The target is a WYL domain-containing protein from the Terrabacteria group.

Target sequence: MDKYIISFEYCSNREHTVFRYIQPLKLIFKSKAWYVYGFCMLRKDYRLFKLTRIEHLKITEEHFTPPDTIPSVDTSIKQEDIITVTLKFDKKMAFRIYDEFPRDSIIEQNDFLFVTTSLPNSNRLYSYILSFGEYVEIIEPQEIRKNIQSQIKKIQEKYQT

Starting minibinder: NEKKFKKIFEFLFKNMGDYIFDLEQYLKEKSKEERKEIIKELKELFKDNEKIIKYLEKIEKLIQ

Structure prediction before any mutation:
């Protein structure tokens, strides 16, 4: 009956290792990797933690009672790994935008097409956005806008002189 | 990386055995082909751990 809260250091993408306290619920095999699924007490949400990114795993003395219904892993992964972005496109890209996005997600305003869409928050997101070159701007969220700004700065540095 | 994964998995298996029972439930949600593939890969990875192999064989029998 008694389940124990576990603690560990977790290495996320590009971020510093962060100490985590979780109520562990199950082991999940997905995409050729193993994860522990549990309630993250710091974030107050259900999360997956890739086992290869865990350091200094310990069982704490604190007990918890698992919920009667554990939220679906597929729903949690989709919410955690998916981010909603607002993109501003030059109308010169119209053929590509109407081919690649649902029409109800596209708003024409002046010389621009605005798209609000949900995309995986991964390196492929930035590669996709950069494929539009100078004809795209990320409007929201600010975190993603700042990340591409940093990436563009690094690209510019390779062409200095 | 594989060596670190094995250590963490073995730690969880040894100290949180109840959470390994969720592996059985997880595998029941997969197709028979997916189950066989997952179990095969785990047996190869943990072939030197008798306790995990016994557990995997038990799960394999239960979900056939």
């Amino acid at each position: 009956m008694d389940k124990y809260i576990i603690s560990f250091e977790y290495c996320s993408n590009r971020e510093h290792t962060v100490f985590r306290y979780i109520q562990p619920l199950k082991l999940i095999f997905k995409s050729k990797a193993w994860y522990v699924y549990g309630f993250c007490m710091l974030r107050k949400d259900y999360r997956l933690f890739k086992l290869t990114r865990i350091e200094h795993l310990k069982i704490t003395e604190e007990h918890f009672t698992p919920p009667d219904t554990i939220p679906s892993v597929d729903t949690s992964i989709k919410q955690e790994d998916i981010i909603t972005v607002t993109l501003k496109f030059d109308k010169k890209m119209a053929f590509r935008i109407y081919d690649e996005f649902p029409r109800d997600s596209i708003i024409e305003q002046n010389d621009f097409l605005f798209v609000t869409t949900s995309l995986p928050n991964s390196n492929r997101l930035y590669s996709y956005i950069l494929s539009f070159g100078e004809y795209v701007e990320i409007i929201e969220p600010q975190e993603i806008r700042k990340n591409i700004q940093s990436q563009i700065k690094k690209i510019q540095e390779k062409y200095q002189t | 990386n594989e060596k670190k994964f094995k250590k963490i998995f073995e730690f969880l298996f040894k100290n949180m055995g109840d959470y390994i029972f969720d592996l059985e439930q997880y595998l029941k949600e997969k197709s028979k082909e997916e189950r066989k593939e997952i179990i095969k890969e785990l047996k190869e990875l943990f072939k030197d751990n008798e306790k995990i192999i016994k557990y995997l064989e038990k799960i394999e029998k239960l979900i056939q």

Every structure here is a computed model, and every verdict on whether binding rises, falls or holds is calculated rather than measured.

## Mutant 1: position 11

Let's begin in the binder's first helix, with F to R at position 11. The phenylalanine rests against L57 and I59 of the target. Relative to the starting design, the mutation is predicted not to alter the association with the target.

The arginine still lies against L57 and hydrogen-bonds to its backbone, but it lets go of I59. Elsewhere, binder D22 forms a salt bridge with target K26. Polar gains may be offsetting a hydrophobic loss. The starting sequence remains the working design, the one we build on until something beats it.

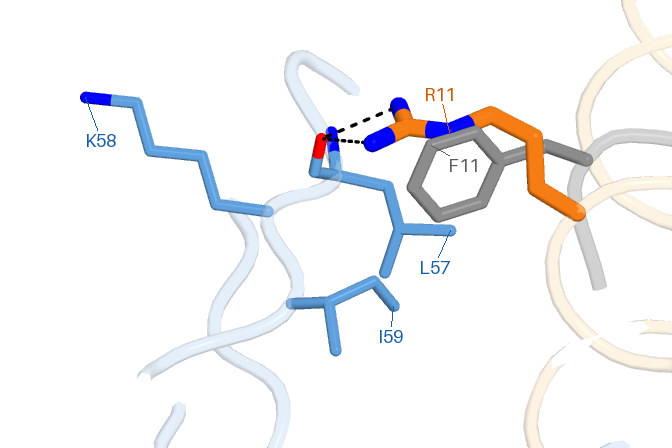
F to R at position 11 beside target L57, K58 and I59, with the old side chain in gray, the new one in orange and the target's residues in blue. The close-ups each come from a single predicted structure, whose polar contacts are dashed; a bond that most other predictions lack is treated as absent in the text.

## Mutant 2: position 37

Now we take E to Q at position 37, in the third helix, where the glutamate makes no lasting contact with the target. Introducing this mutation is expected to leave binding intact.

The glutamine finds no steady partner either, which probably explains why removing the charge matters so little. We keep E37.

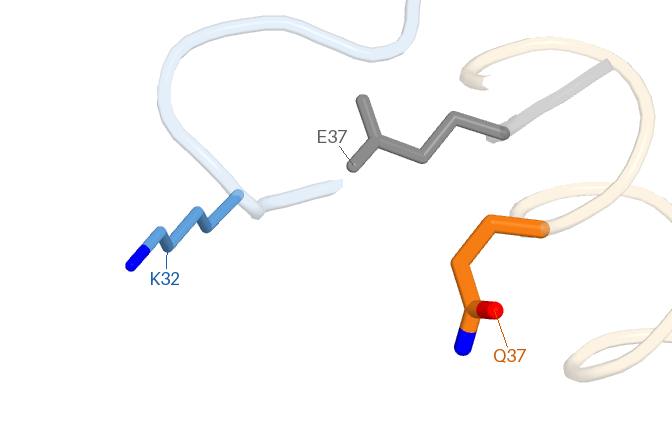
E to Q at position 37, shown with target K32.

## Mutant 3: position 12

Back in the first helix, consider L to F at position 12. The leucine touches the target's L51 and L57. Our model suggests that this mutation enhances recognition of the target.

The phenylalanine keeps both partners and also reaches I6, L27 and V36. These hydrophobic residues come from different stretches of the target chain, and they seem to line a hollow that leucine only partly fills. A broader ring would bury more of that surface. F12 joins the working design.

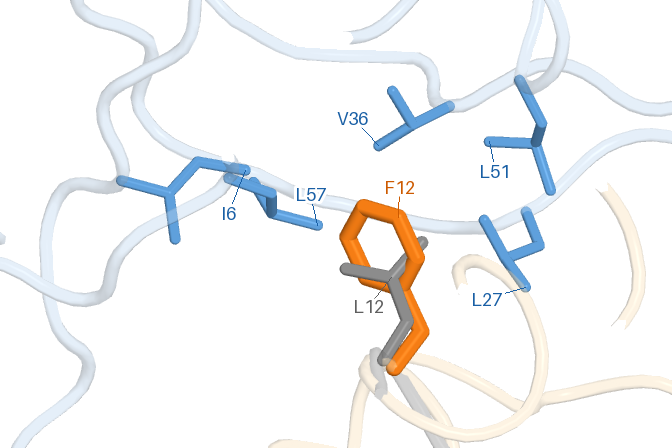
L to F at position 12, among target I6, L27, V36, L51 and L57.

## Mutant 4: position 5

On the same helix we have F to W at position 5, where the phenylalanine sits against target W34, L51 and T52. What happens to predicted binding is that it goes down.

The tryptophan meets the same residues, so its extra bulk earns no new partner. Nearby, binder F9 picks up target L51, but binder K4 loses a hydrogen bond to the backbone of target I54, and binder F11 parts from target K58. Perhaps the larger ring nudges the helix out of its seat. F5 stays.

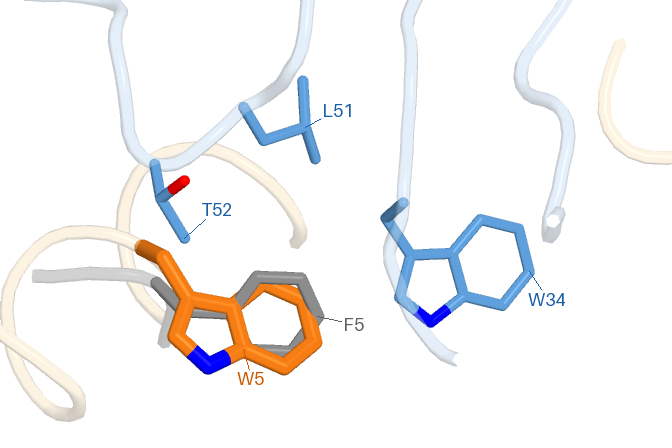
F to W at position 5, next to target W34, L51 and T52.

## Mutant 5: position 20

We move to the loop after the first helix for I to E at position 20. The isoleucine nestles against target K26 and L27, and its backbone hydrogen-bonds to that of L27. Relative to the working design, the mutation weakens the modelled association.

The glutamate only grazes K3, L25, K26 and L27, and the backbone bond is gone. You might expect those lysines to welcome an acid, yet no salt bridge forms. A charged group is probably a poor substitute for a snug hydrophobic one against L27. We retain I20.

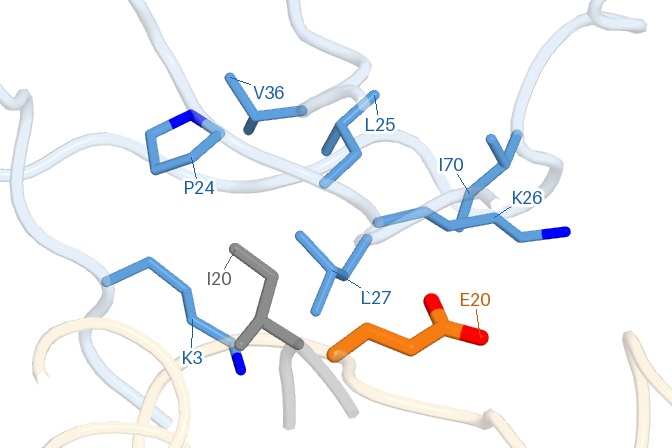
I to E at position 20, with target residues including K3, L25, K26 and L27.

## Mutant 6: position 5

Here is F to Y at position 5, which adds a hydroxyl to the ring lying against target W34, L51 and T52. We predict that introducing it will lower binding.

The tyrosine holds those contacts and even hydrogen-bonds to the backbone of W34. Binder F9, Y26 and E41 gain contacts too, while binder L23 loses its touch on target W34. The contacts alone don't explain the decline. Taken with the tryptophan result, it hints that this site dislikes a ring larger or more polar than phenylalanine, which we keep.

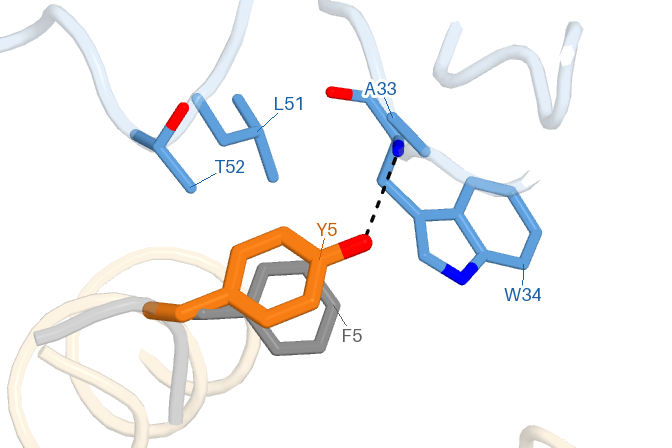
F to Y at position 5, beside target A33, W34, L51 and T52.

## Mutant 7: position 4

One residue earlier comes K to M at position 4. The lysine leans on target T52, hydrogen-bonds to the backbone at T52 and I54, and forms a salt bridge with E55. Our model suggests that the mutation hinders recognition.

Methionine hardly brushes any of these residues. It is about as long as lysine, but it lacks the charged amino group that donates hydrogen bonds and attracts the glutamate, and that is the likely reason. K4 remains.

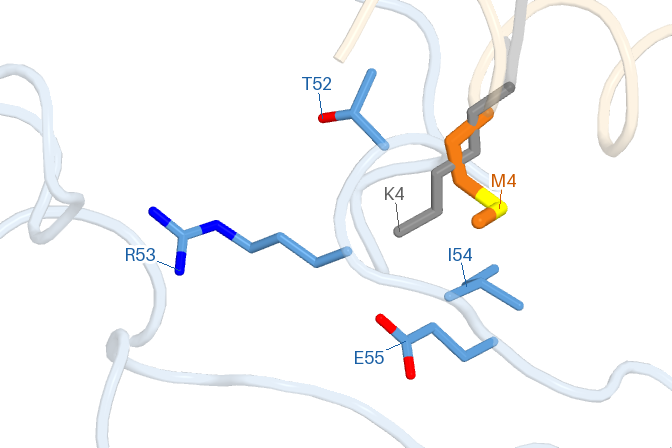
K to M at position 4, facing target T52, R53, I54 and E55.

## Mutant 8: position 19

In the loop again, we look at Y to E at position 19. The tyrosine lies along the target's K3. As for predicted binding, it stays put.

The glutamate engages the same lysine through a salt bridge. Meanwhile, binder I20 gains target L25, and binder F5 and I38 lose target T52 and F29, respectively. It looks like an even trade, since a lysine offers both a carbon chain for a ring and a charge for an acid. The working design keeps Y19.

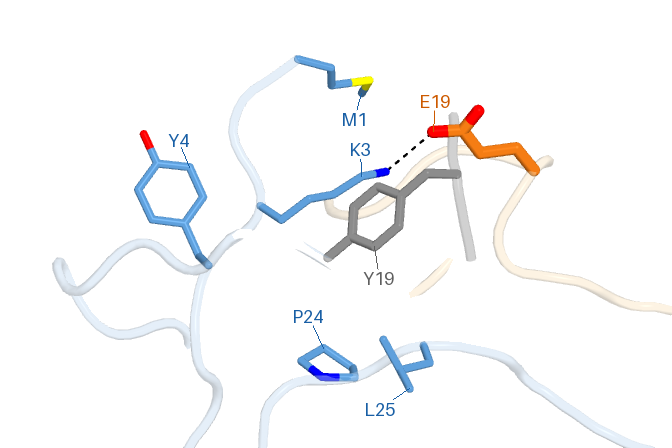
Y to E at position 19, near target M1, K3, Y4, P24 and L25.

## Mutant 9: position 12

This mutant carries F to I at position 12, where the ring spans target I6, L27, V36, L51 and L57. Compared with the working design, the computed association is weaker.

Isoleucine reaches only L51. It is thoroughly hydrophobic, but it is smaller and branches close to the backbone, so it presumably leaves much of the hollow empty. Along with the original leucine, it suggests that reach matters here. We hold on to F12.

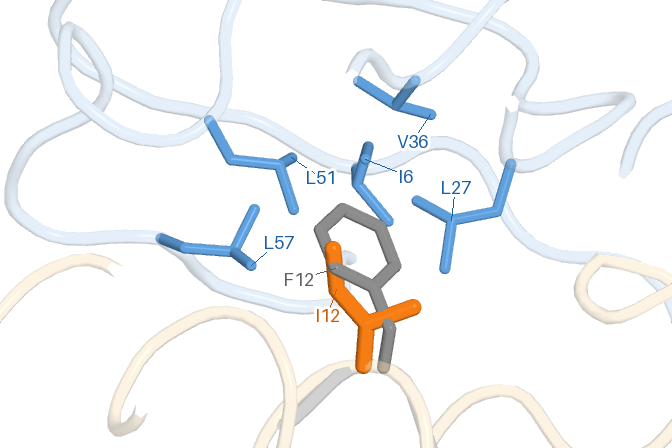
F to I at position 12, surrounded by target I6, L27, V36, L51 and L57.

## Mutant 10: position 26

Over in the second helix, we try Y to Q at position 26. The tyrosine rests on target F29 and hydrogen-bonds to its backbone. Introducing the glutamine is predicted to raise binding.

It hydrogen-bonds to the target backbone at both L27 and F29, and it touches I28 instead of leaning on F29. An amide can donate and accept hydrogen bonds at once, which plausibly suits the exposed edge of a strand better than a bulky ring does. Q26 is carried forward with F12.

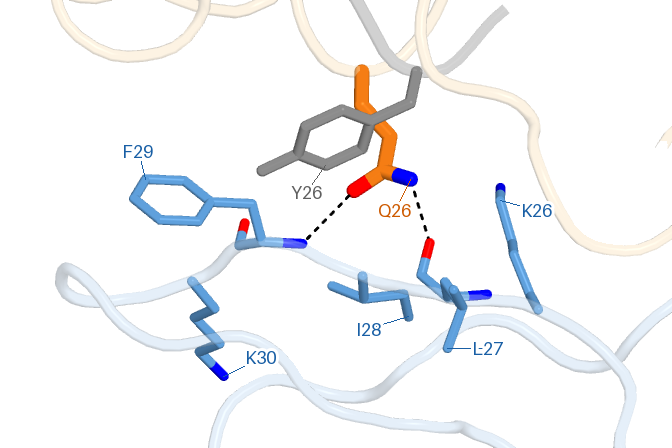
Y to Q at position 26, alongside target K26 through K30.

## Mutant 11: position 16

At the end of the first helix we have M to F at position 16. The methionine contacts target P24. Our model suggests that the mutation improves recognition of the target.

The phenylalanine stays on P24 and extends to I6 and I59. Its neighbours settle in as well: binder I8 reaches target L57, F11 reaches target I6, and Y19 reaches target P24, although binder Q26 slips off target I28. The rigid ring probably extends the hydrophobic cluster around F12. The working design now has F12, F16 and Q26.

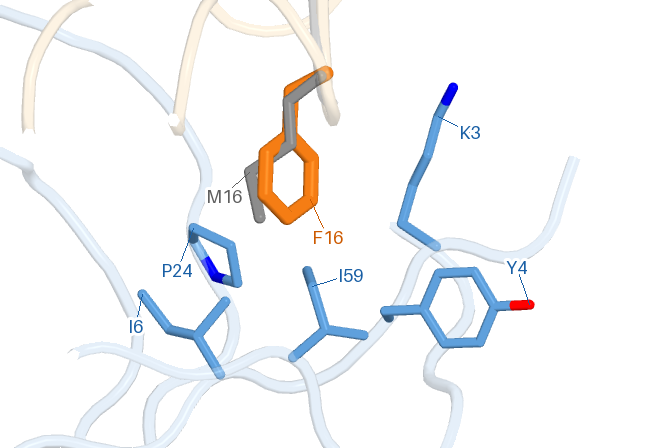
M to F at position 16, with target K3, Y4, I6, P24 and I59.

## Mutant 12: position 20

Next is I to F at position 20. In the working design, this isoleucine lies across target P24, L25, K26 and L27, with its backbone bond to L27 in place. What happens to predicted binding is that it falls sharply.

The phenylalanine keeps all of those interactions, so we have to look further afield. Binder F9 and Q26 gain contacts, but I8, F11 and F16 lose target L57, I6 and I59, respectively. One reading is that the ring is too large for this spot and levers the first helix away. I20 stays.

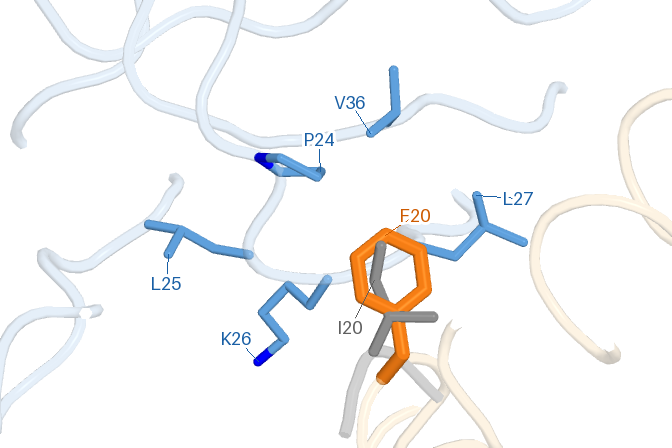
I to F at position 20, against target P24 through L27 and V36.

## Mutant 13: position 16

Now take F to Y at position 16, where the ring touches target I6, P24 and I59. Relative to the working design, the modelled association is essentially unchanged.

The tyrosine preserves that packing and adds a hydrogen bond to the backbone of target Y4. The ring seems to do the useful work, and the new bond may only repay the cost of taking the hydroxyl out of water. We continue with F16.

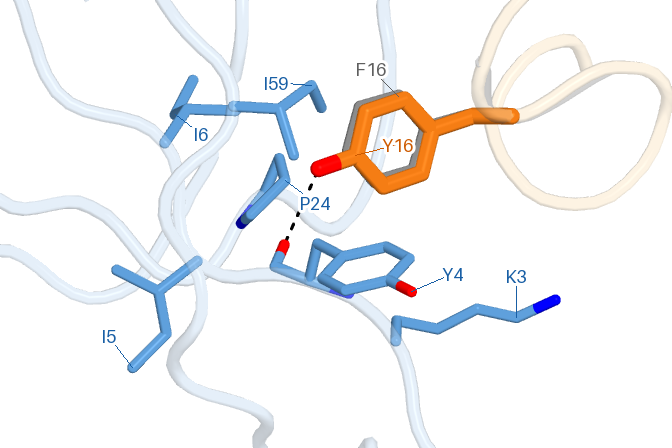
F to Y at position 16, near target K3 through I6, P24 and I59.

## Mutant 14: position 8

In the middle of the first helix comes I to V at position 8. The isoleucine meets target L51, I54 and L57. Introducing valine should, by our prediction, leave binding intact.

The shorter side chain keeps L51 and I54 but falls short of L57. Binder K4 gives up its hydrogen bond to target I54 and moves against E55, while binder F5 regains target T52. Small adjustments apparently absorb the missing carbon. With no clear gain, I8 remains.

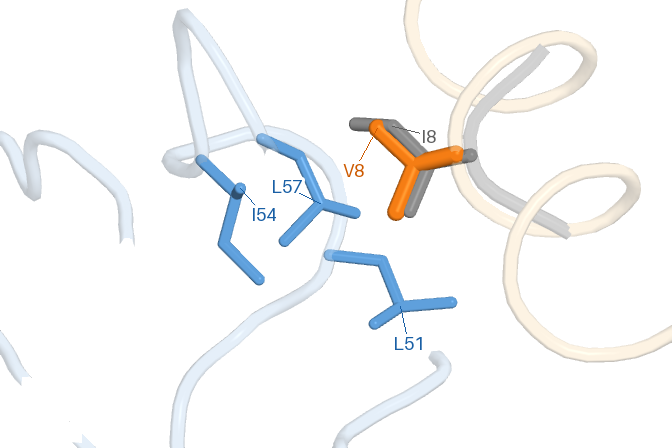
I to V at position 8, beside target L51, I54 and L57.

## Mutant 15: position 50

We turn to the fourth helix for E to P at position 50, a residue with no persistent target contact. Our model suggests that this mutation does not affect recognition.

The proline also stays clear of the target. Proline can disrupt a helix, but any disturbance here seems not to reach the interface. We leave E50 in place.

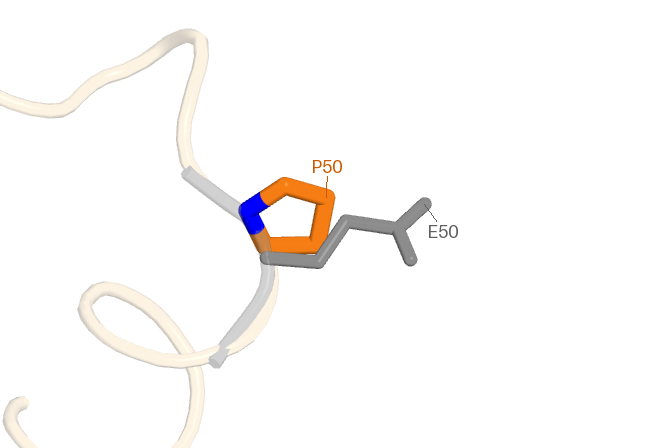
E to P at position 50, with no target residue close enough to draw.

## Mutant 16: position 20

Consider I to W at position 20, replacing the isoleucine that covers target P24 through L27 and pairs with the L27 backbone. Predicted binding goes down, and by a wide margin.

The tryptophan maintains these contacts and even reaches V36, and binder F9 and Q26 again gain partners. But binder F11 loses target K58, F16 loses target I59, and Y19 loses its hydrogen bond to the backbone of target P24. As with phenylalanine, a big ring appears to fit at its neighbours' expense. We keep I20.

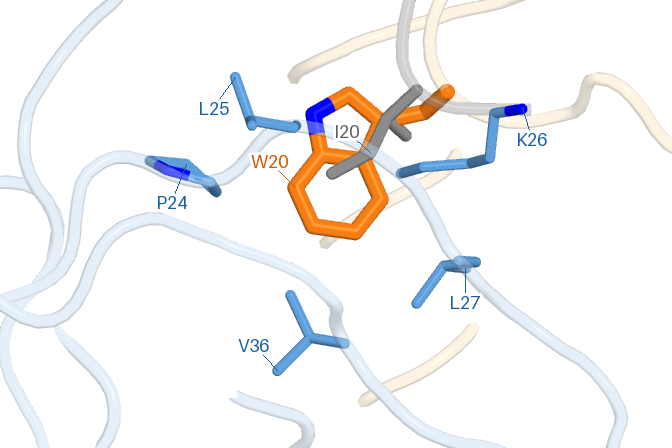
I to W at position 20, against target P24 through L27 and V36.

## Mutant 17: position 19

Here we make Y to W at position 19. The tyrosine now touches target K3, P24 and P66, and hydrogen-bonds to the backbone of P24. Relative to the working design, the mutation does not appreciably alter the predicted association.

The tryptophan stays on K3 and exchanges the other interactions for contact with L25, while binder D22 stops leaning on target K26. Since glutamate was also tolerated, this position seems forgiving, perhaps because each variant still engages K3. Y19 is retained.

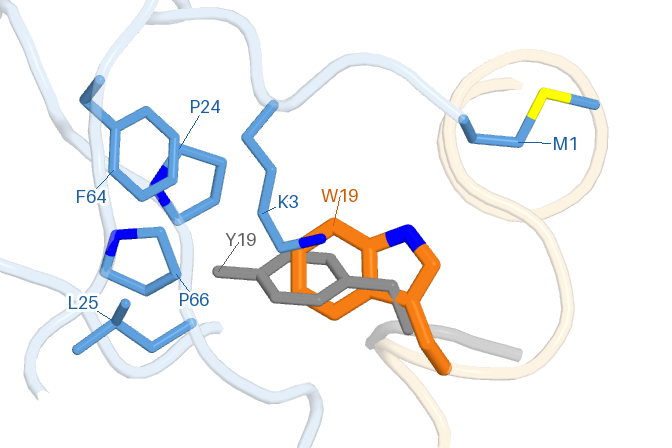
Y to W at position 19, with target residues including K3, P24, L25 and P66.

## What the target wants

The best design overall is mutant 11, which combines L to F at position 12, M to F at position 16 and Y to Q at position 26. It is predicted to bind far better than the starting design, and its interface is modelled with confidence.

Final sequence: NEKKFKKIFEFFFKNFGDYIFDLEQQLKEKSKEERKEIIKELKELFKDNEKIIKYLEKIEKLIQ

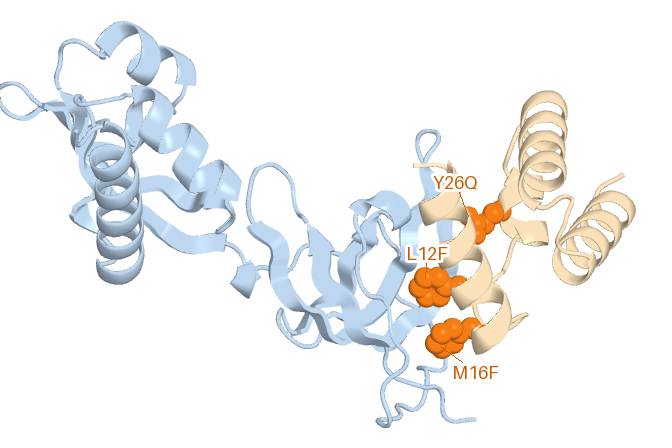
The whole final complex, with the target in pale blue, the binder in pale orange and the side chains that differ from the start as orange spheres.

The predictions favor a hydrophobic face on the binder's first helix. At its center is phenylalanine at position 12, reaching target I6, L27, V36, L51 and L57, where leucine and isoleucine cover less. Position 16 wants an aromatic ring, phenylalanine or tyrosine, over target I6, P24 and I59. Position 5 prefers plain phenylalanine against target W34 and L51.

Around that face, the models favor polar groups that meet the target's backbone: lysine at position 4, by target T52 and I54 and paired with E55, and glutamine at position 26, along target L27 and F29. Between the helices, position 20 does best with a compact hydrophobic isoleucine, its backbone bonded to target L27. Binder positions 8, 11 and 19 accept the substitutions tried, as do 37 and 50, which make no steady contact.

What the predictions advise against is removing the charge at position 4, enlarging the ring at 5, shrinking the side chain at 12, or placing an acid or, above all, a large aromatic ring at 20.